# Recognition of a DUF2384 domain-containing protein by a minibinder

The target is a DUF2384 domain-containing protein from Deefgea.

Target sequence: MLKMHELLNAAPLSQISYIRLGLLAQEAVSISVQYQISLSDIARVLHIPLRSLQYLVRQEQELSAVTSERLFRLARVASYASCIYGDLITTGNWLTRPNSVLNQMTPLSLLDTAYGGQEVERILRSIEYGLPV

Starting binder: MSKKEVLELIKEQLEEAMSNLAIAQYYWLENYGDSEDAEEVKEFFDEQFDILDDAYDEVDELLN

The predicted pose of the binder on its target:
Amino acid sequence: MLKMHELLNAAPLSQISYIRLGLLAQEAVSISVQYQISLSDIARVLHIPLRSLQYLVRQEQELSAVTSERLFRLARVASYASCIYGDLITTGNWLTRPNSVLNQMTPLSLLDTAYGGQEVERILRSIEYGLPV
Amino acid sequence: MSKKEVLELIKEQLEEAMSNLAIAQYYWLENYGDSEDAEEVKEFFDEQFDILDDAYDEVDELLN
Repeated sequence: MLKMHELLNAAPLSQISYIRLGLLAQEAVSISVQYQISLSDIARVLHIPLRSLQYLVRQEQELSAVTSERLFRLARVASYASCIYGDLITTGNWLTRPNSVLNQMTPLSLLDTAYGGQEVERILRSIEYGLPV
Repeated sequence: MSKKEVLELIKEQLEEAMSNLAIAQYYWLENYGDSEDAEEVKEFFDEQFDILDDAYDEVDELLN
């Protein structure tokens, strides 16, 4: 079993392979604990009902490839934000709070799509390099 | 609040309880997942999940 932090550092082709096979649903719980993001919010990003996520965790089952890609995107963006903000709790707070640059949407809510993920990463790069957002 | 609104809130709280139970199990697995009693502890968590899941379904039946 490859943990999320190991997967984030793996080669791109390995990342693709593991996502296609399906990440363990338990990785969603790990992210919830690390960043203090509710499982309800994570389930919303994953586009699955919270009870379905709870069932998959309880049964030690894998997420689908599509759901795994959403979880990986969340983890990758959160990891990048944590490097900028310097701690996991601050990162989770930033991800879950309304952001004026995003018309009061939360950065987390945009991570259900690749294009939303690109926009959140653009904002993080602007913060990192002191550029206008 | 209406009876329907209260029952919906109760369902939300039962879902949150199941999420907290999953987090509790996560902490056990991270620290003691390889222990001699791992199977027994898994059975304990499964029983608690079943109780909460059944309670959720009973409340949901009252809404329908």

All structures and effects on binding described here are computed predictions, not measurements.

## Helix 1 and the target's V33 and Q54 patches

The first candidate carries Y26→E in binder helix 1, and its predicted interaction with the target is greatly weakened. The tyrosine lies against target V29, S30 and V33, whereas with glutamate the model finds no reliable binding arrangement. A charged carboxylate is probably a poor cover for this largely nonpolar patch. The starting design remains the reference, the best design so far.

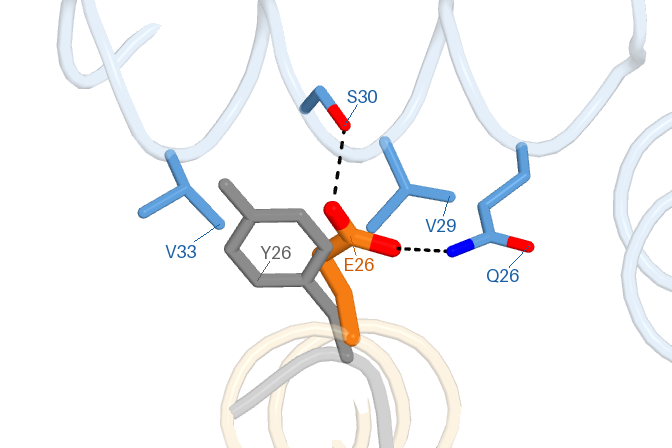
Y26→E beside target V29, S30 and V33, with the old side chain gray, the new one orange and target residues blue. Each close-up shows one of several predicted models, with close polar atoms joined by dashes; a bond that most other predictions lack is treated as absent in the text.

According to the prediction, S19→D with D46→Q makes the binder far worse at holding the target. Binder S19 touches target L39 and hydrogen-bonds to Q54, while D46, on helix 2, only grazes target R58. The candidate cannot be placed with confidence. Burying a charge beside leucine may be costly, but this pair alone cannot assign the loss.

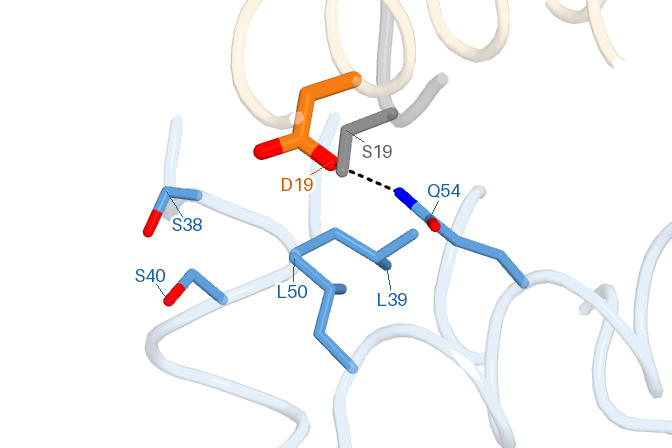
S19→D near target L39, L50 and Q54.

With M18→F and D57→K, predicted affinity falls far below that of the reference. Binder M18 brushes target R51 and Q54, and binder D57 forms a salt bridge with R51. No dependable complex emerges after the change. Lysine could repel the arginine, and a rigid ring could crowd a space that suits flexible methionine.

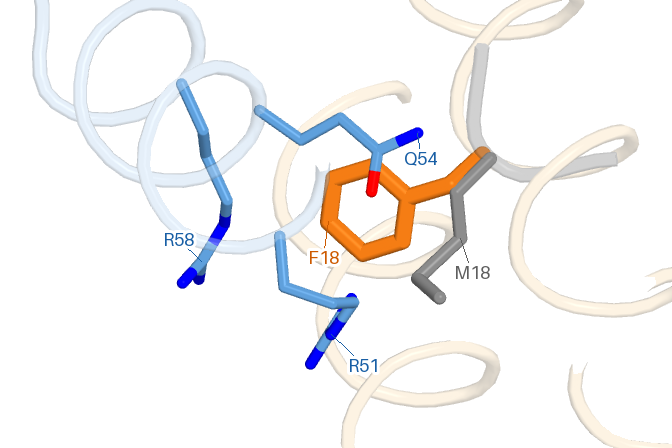
M18→F near target R51, Q54 and R58.

The candidate combining E15→A and S19→A has lower predicted affinity. Binder E15 rests against target R51 and makes a backbone hydrogen bond to Q54. The alanines instead touch target L50, with A19 also keeping the L39 contact, and neither hydrogen-bonds to Q54. Binder E16 gains a hydrogen bond to target S40 and binder M18 meets R51, but these apparently fail to compensate. The reference is still the starting design.

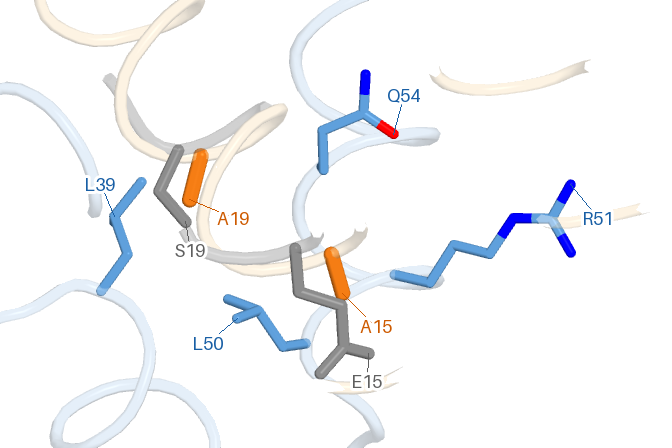
E15→A and S19→A beside target L39, L50, R51 and Q54.

## Around target V57, R58 and E60

In the candidate with Q25→R and D46→Q, the modelled interaction is strengthened. Binder Q25 has no lasting contact, but the longer, positive arginine reaches target E60 to form a salt bridge. Binder Q46 settles against target R58 and hydrogen-bonds to Q59. Further salt bridges link binder K42 to target E60 and binder D53 to target R58. Better charge pairing plausibly explains the gain, and both substitutions enter the reference. The presence of D46→Q here also points to S19→D as the likelier cause of the earlier loss.

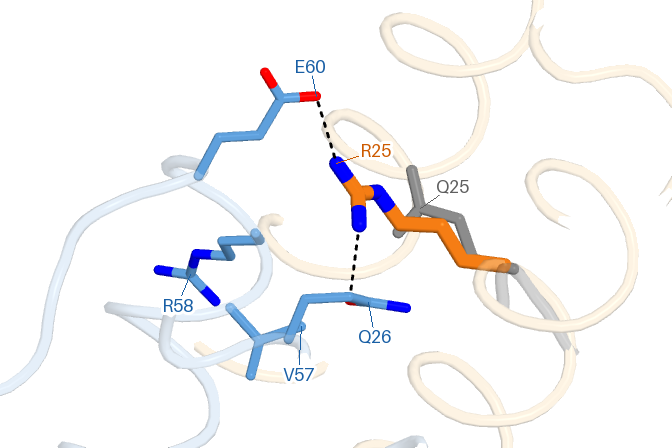
Q25→R near target V57, R58 and E60.

The prediction has A22→L with Y27→F holding the target better than the reference does. Binder A22 scarcely reaches the target, whereas leucine fits against target Q54, V57 and R58, probably filling an underused space. Binder F27 keeps the tyrosine's contact with target V33. Meanwhile binder M18 meets target Q54, and binder R25 trades its E60 salt bridge for hydrogen bonds to the backbone of target V57 and R58. Both substitutions are carried forward, with their separate contributions unresolved.

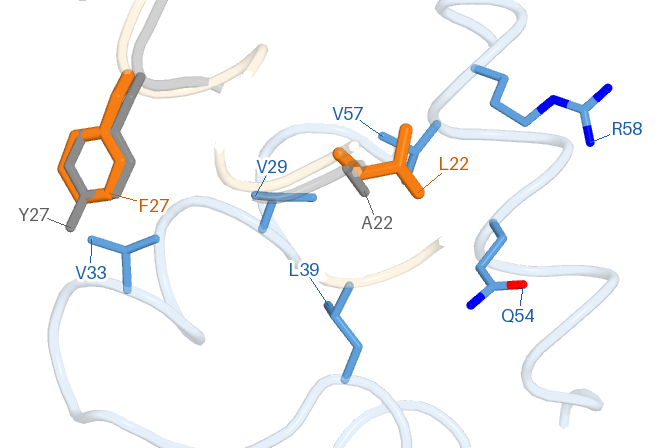
A22→L and Y27→F among target V33, Q54, V57 and R58.

## The flanks of helix 1

For M18→L with E30→D, predicted affinity is diminished. Binder M18 spans target Q54 and R58, but the branched leucine reaches only Q54. Aspartate, shorter than glutamate, loses binder E30's salt bridge to target K3. Reduced reach at either position could account for the result, and neither substitution is kept.

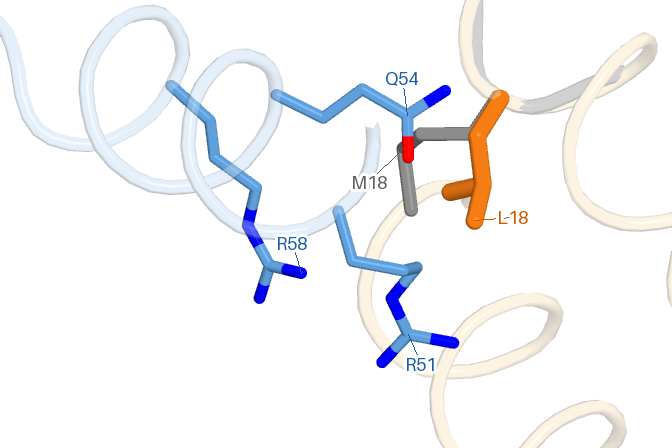
M18→L beside target R51, Q54 and R58.

A candidate bearing F27→K and L63→E shows similar predicted affinity to the reference. Binder K27 still lies against target V33, presumably through its hydrocarbon stem, and binder position 63 makes no persistent contact in either form. Binder Y26 adds contact with target Q26 and a hydrogen bond to S30. A ring thus seems dispensable at position 27, but the reference stays as it is.

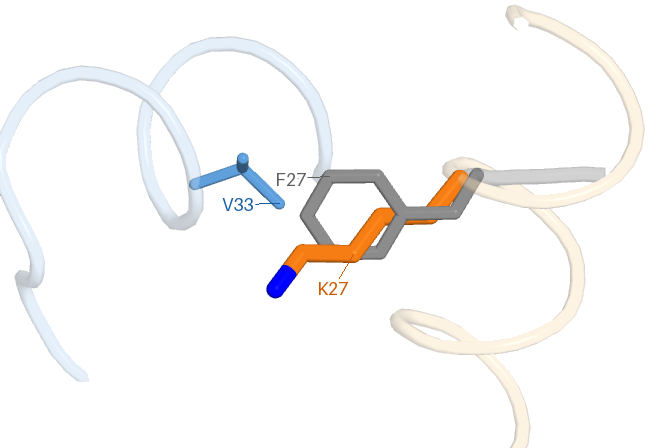
F27→K beside target V33.

With E30→Q alone, the modelled interaction is preserved. The binder's salt bridge to target K3 dwindles to a glancing contact, suggesting that this charge pair contributes little. That shifts suspicion for the earlier loss toward M18→L, although aspartate is not tested alone. The reference retains E30.

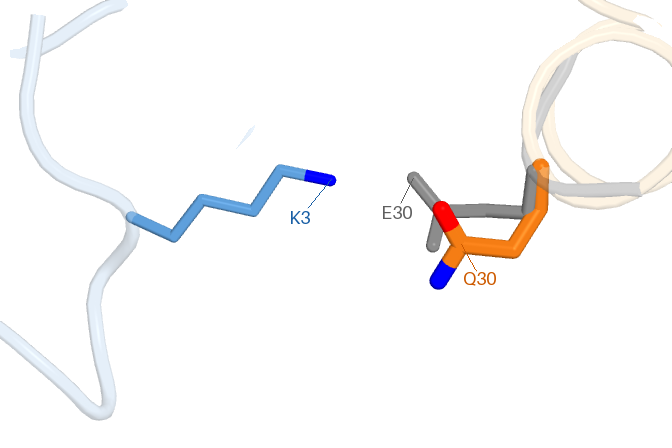
E30→Q near target K3.

## Helix 2 and target R51, Y55 and R58

D53→A is predicted to make the binder better at holding the target. The aspartate forms salt bridges with target R51 and R58, while alanine merely skims R51 and Y55. Binder M18 now lies against R51, Q46 lies against R58, and binder R25 comes close to the like charge of R58.

These contacts do not readily explain the gain. One possibility is that the aspartate costs more to strip of water than it repays, since binder D57 and D50 already pair with those arginines. Alanine also favors helix formation. This candidate becomes the reference.

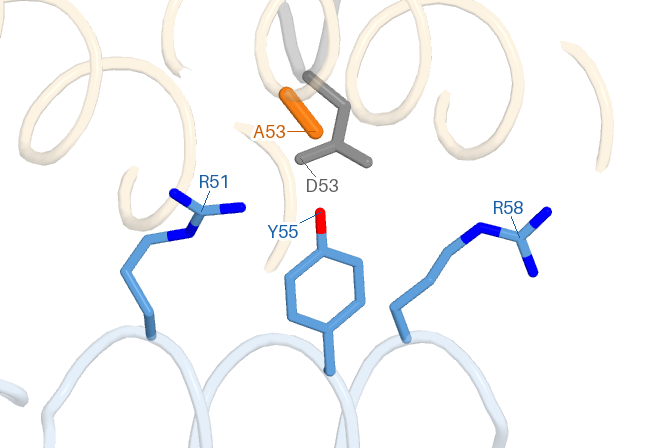
D53→A beside target R51, Y55 and R58.

With L22→S and F49→Y, computed affinity drops steeply. In the reference, binder L22 sits against target Q54, V57 and R58, and binder F49 against Q54, Y55 and R58. The candidate has no trustworthy bound position. Both substitutions bring a hydroxyl into this closely fitted region, and serine also removes bulk, so either could be responsible.

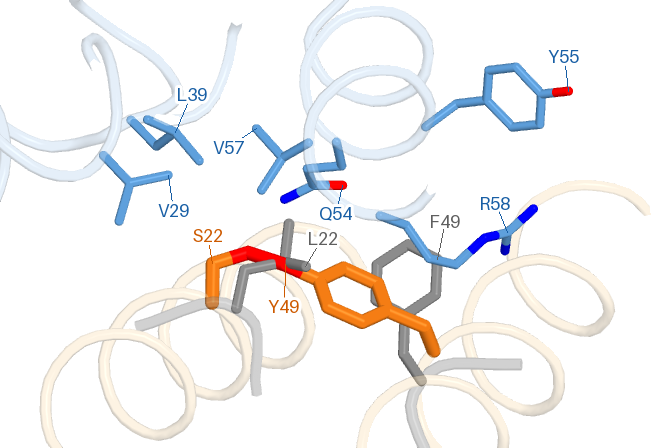
L22→S and F49→Y around target Q54, Y55, V57 and R58.

## The face formed by both helices

The candidate pairing E15→G with Y26→K has lower predicted affinity. Binder G15 keeps the backbone hydrogen bond to target Q54 but gives up contact with L50 and R51. Binder K26 touches target S30 without covering V29 and V33. Binder S19 gains contact with target L39, while binder E30 loses its salt bridge. The result again suggests that the valines prefer a ring to a charged chain, though glycine may also loosen the helix.

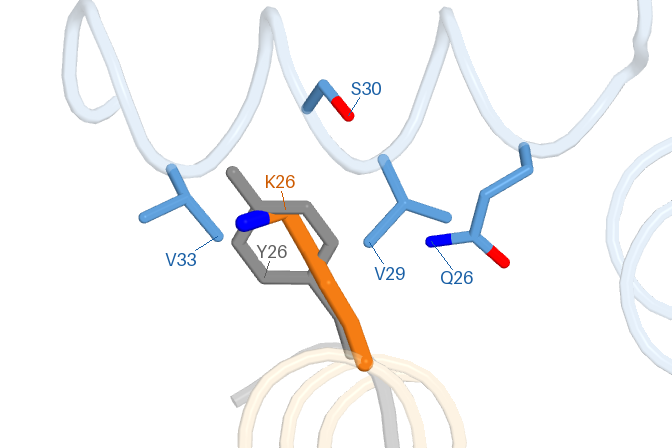
Y26→K beside target V29, S30 and V33.

In the candidate with R25→F and K42→R, the predicted interaction is weakened. Phenylalanine cannot donate the hydrogen bonds that binder R25 makes to the backbone of target V57 and R58, and it finds no stable contact. Binder R42 preserves the salt bridge to target E60. Binder L22 loses touch with target R58 and binder D57 with target R51, although binder Y26 gains a hydrogen bond to target S30.

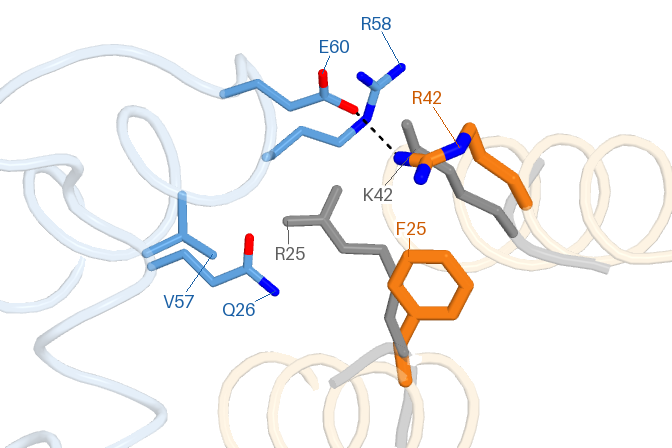
R25→F and K42→R near target V57, R58 and E60.

According to the model, F49→L with A53→S leaves the binder worse at holding the target. Binder L49 reaches target R58 but not Q54 or Y55, which the broader ring also covers. Binder S53 gains a hydrogen bond to target R51, and binder R25 is no longer close to the charge of R58. Lost aromatic coverage is a plausible cause, as is the return of a polar group at position 53.

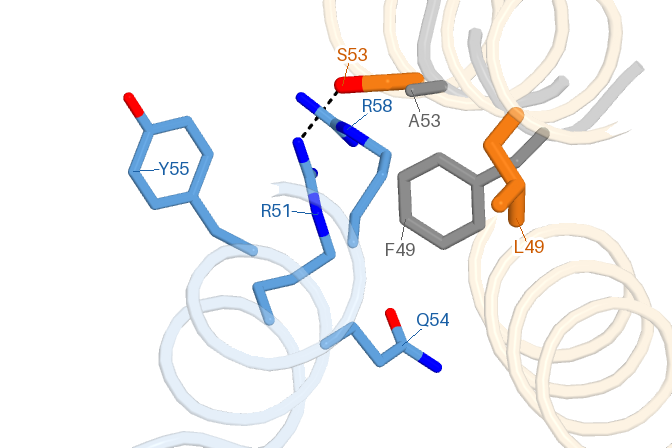
F49→L and A53→S beside target R51, Q54, Y55 and R58.

For R25→K with K42→R, predicted affinity is reduced. Binder K25 keeps the positive charge yet only brushes target V57 and R58, without the backbone hydrogen bonds. Again binder R42 pairs with target E60, binder Y26 bonds to target S30, and binder L22 loses target R58. Arginine's branched hydrogen-bonding tip may matter more than its charge. However, both candidates that replace R25 also carry K42→R, which could share the blame.

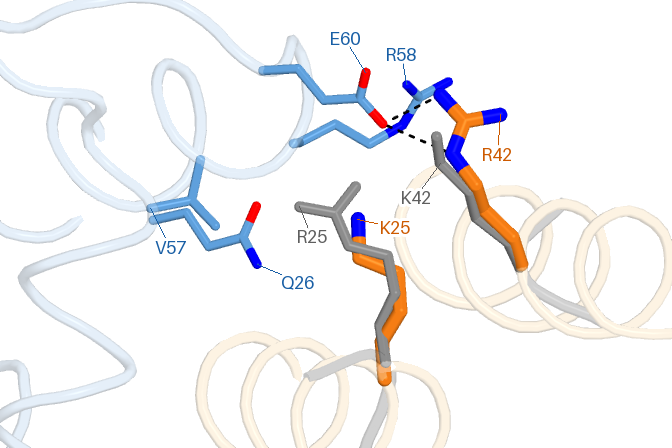
R25→K and K42→R near target V57, R58 and E60.

The E15→S candidate has about the same predicted affinity as the reference. Binder S15 gives up contact with target L50 and R51, but keeps the backbone hydrogen bond to Q54 and adds another through its side chain. The exchange appears roughly even, and E15 stays.

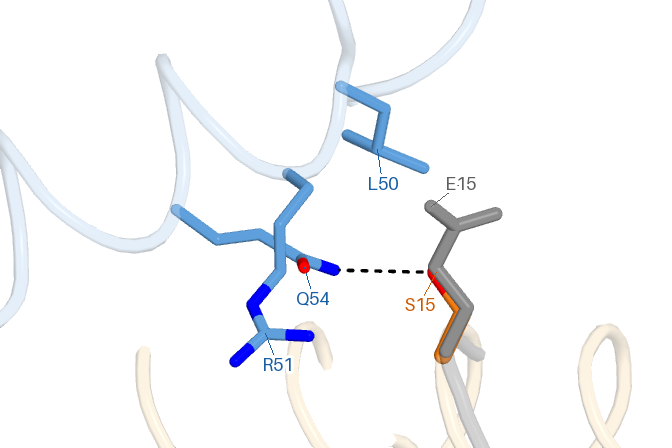
E15→S beside target L50, R51 and Q54.

## What the target favors

The best design carries A22→L, Q25→R, Y27→F, D46→Q and D53→A. Its interface is modelled with confidence, and it is predicted to bind far better than the starting design.

Final binder: MSKKEVLELIKEQLEEAMSNLLIARYFWLENYGDSEDAEEVKEFFQEQFDILADAYDEVDELLN

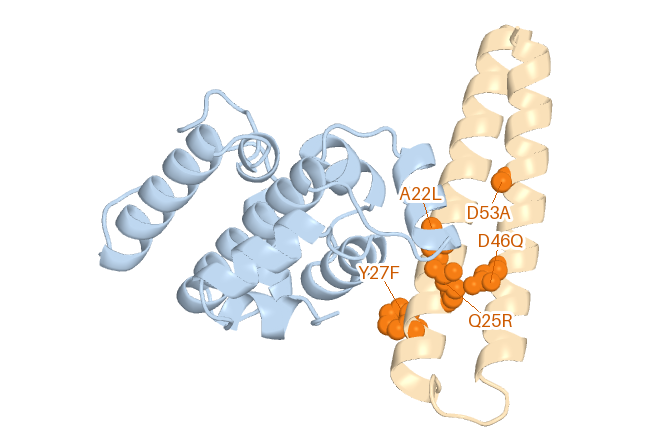
The final complex, with the target pale blue, the binder pale orange and side chains that differ from the start as orange spheres.

The predictions favor nonpolar side chains around the target stretch from Q54 to R58: leucine at binder position 22, phenylalanine at 49 and flexible methionine at 18. They favor tyrosine at 26 over the target's V29 and V33, and small alanine at 53.

Around this core, the preferred polar groups are binder R25 at the backbone of target V57 and R58, binder S19 at target Q54, and binder Q46 against target R58. The design also retains salt bridges from binder D57, D50 and K42 to target R51, R58 and E60, respectively. Many of these preferences rest on paired substitutions and are correspondingly tentative. Binder positions 15, 27 and 30 are more forgiving, accepting serine, lysine and glutamine, respectively.

The predictions argue against glutamate at binder position 26 and aspartate at 53. Less directly, they disfavor lysine at 26 or 57, aspartate at 19, and smaller or more polar residues at 22 and 49. On this target, close nonpolar fit and well-placed hydrogen bonds appear to matter more than forming every available salt bridge.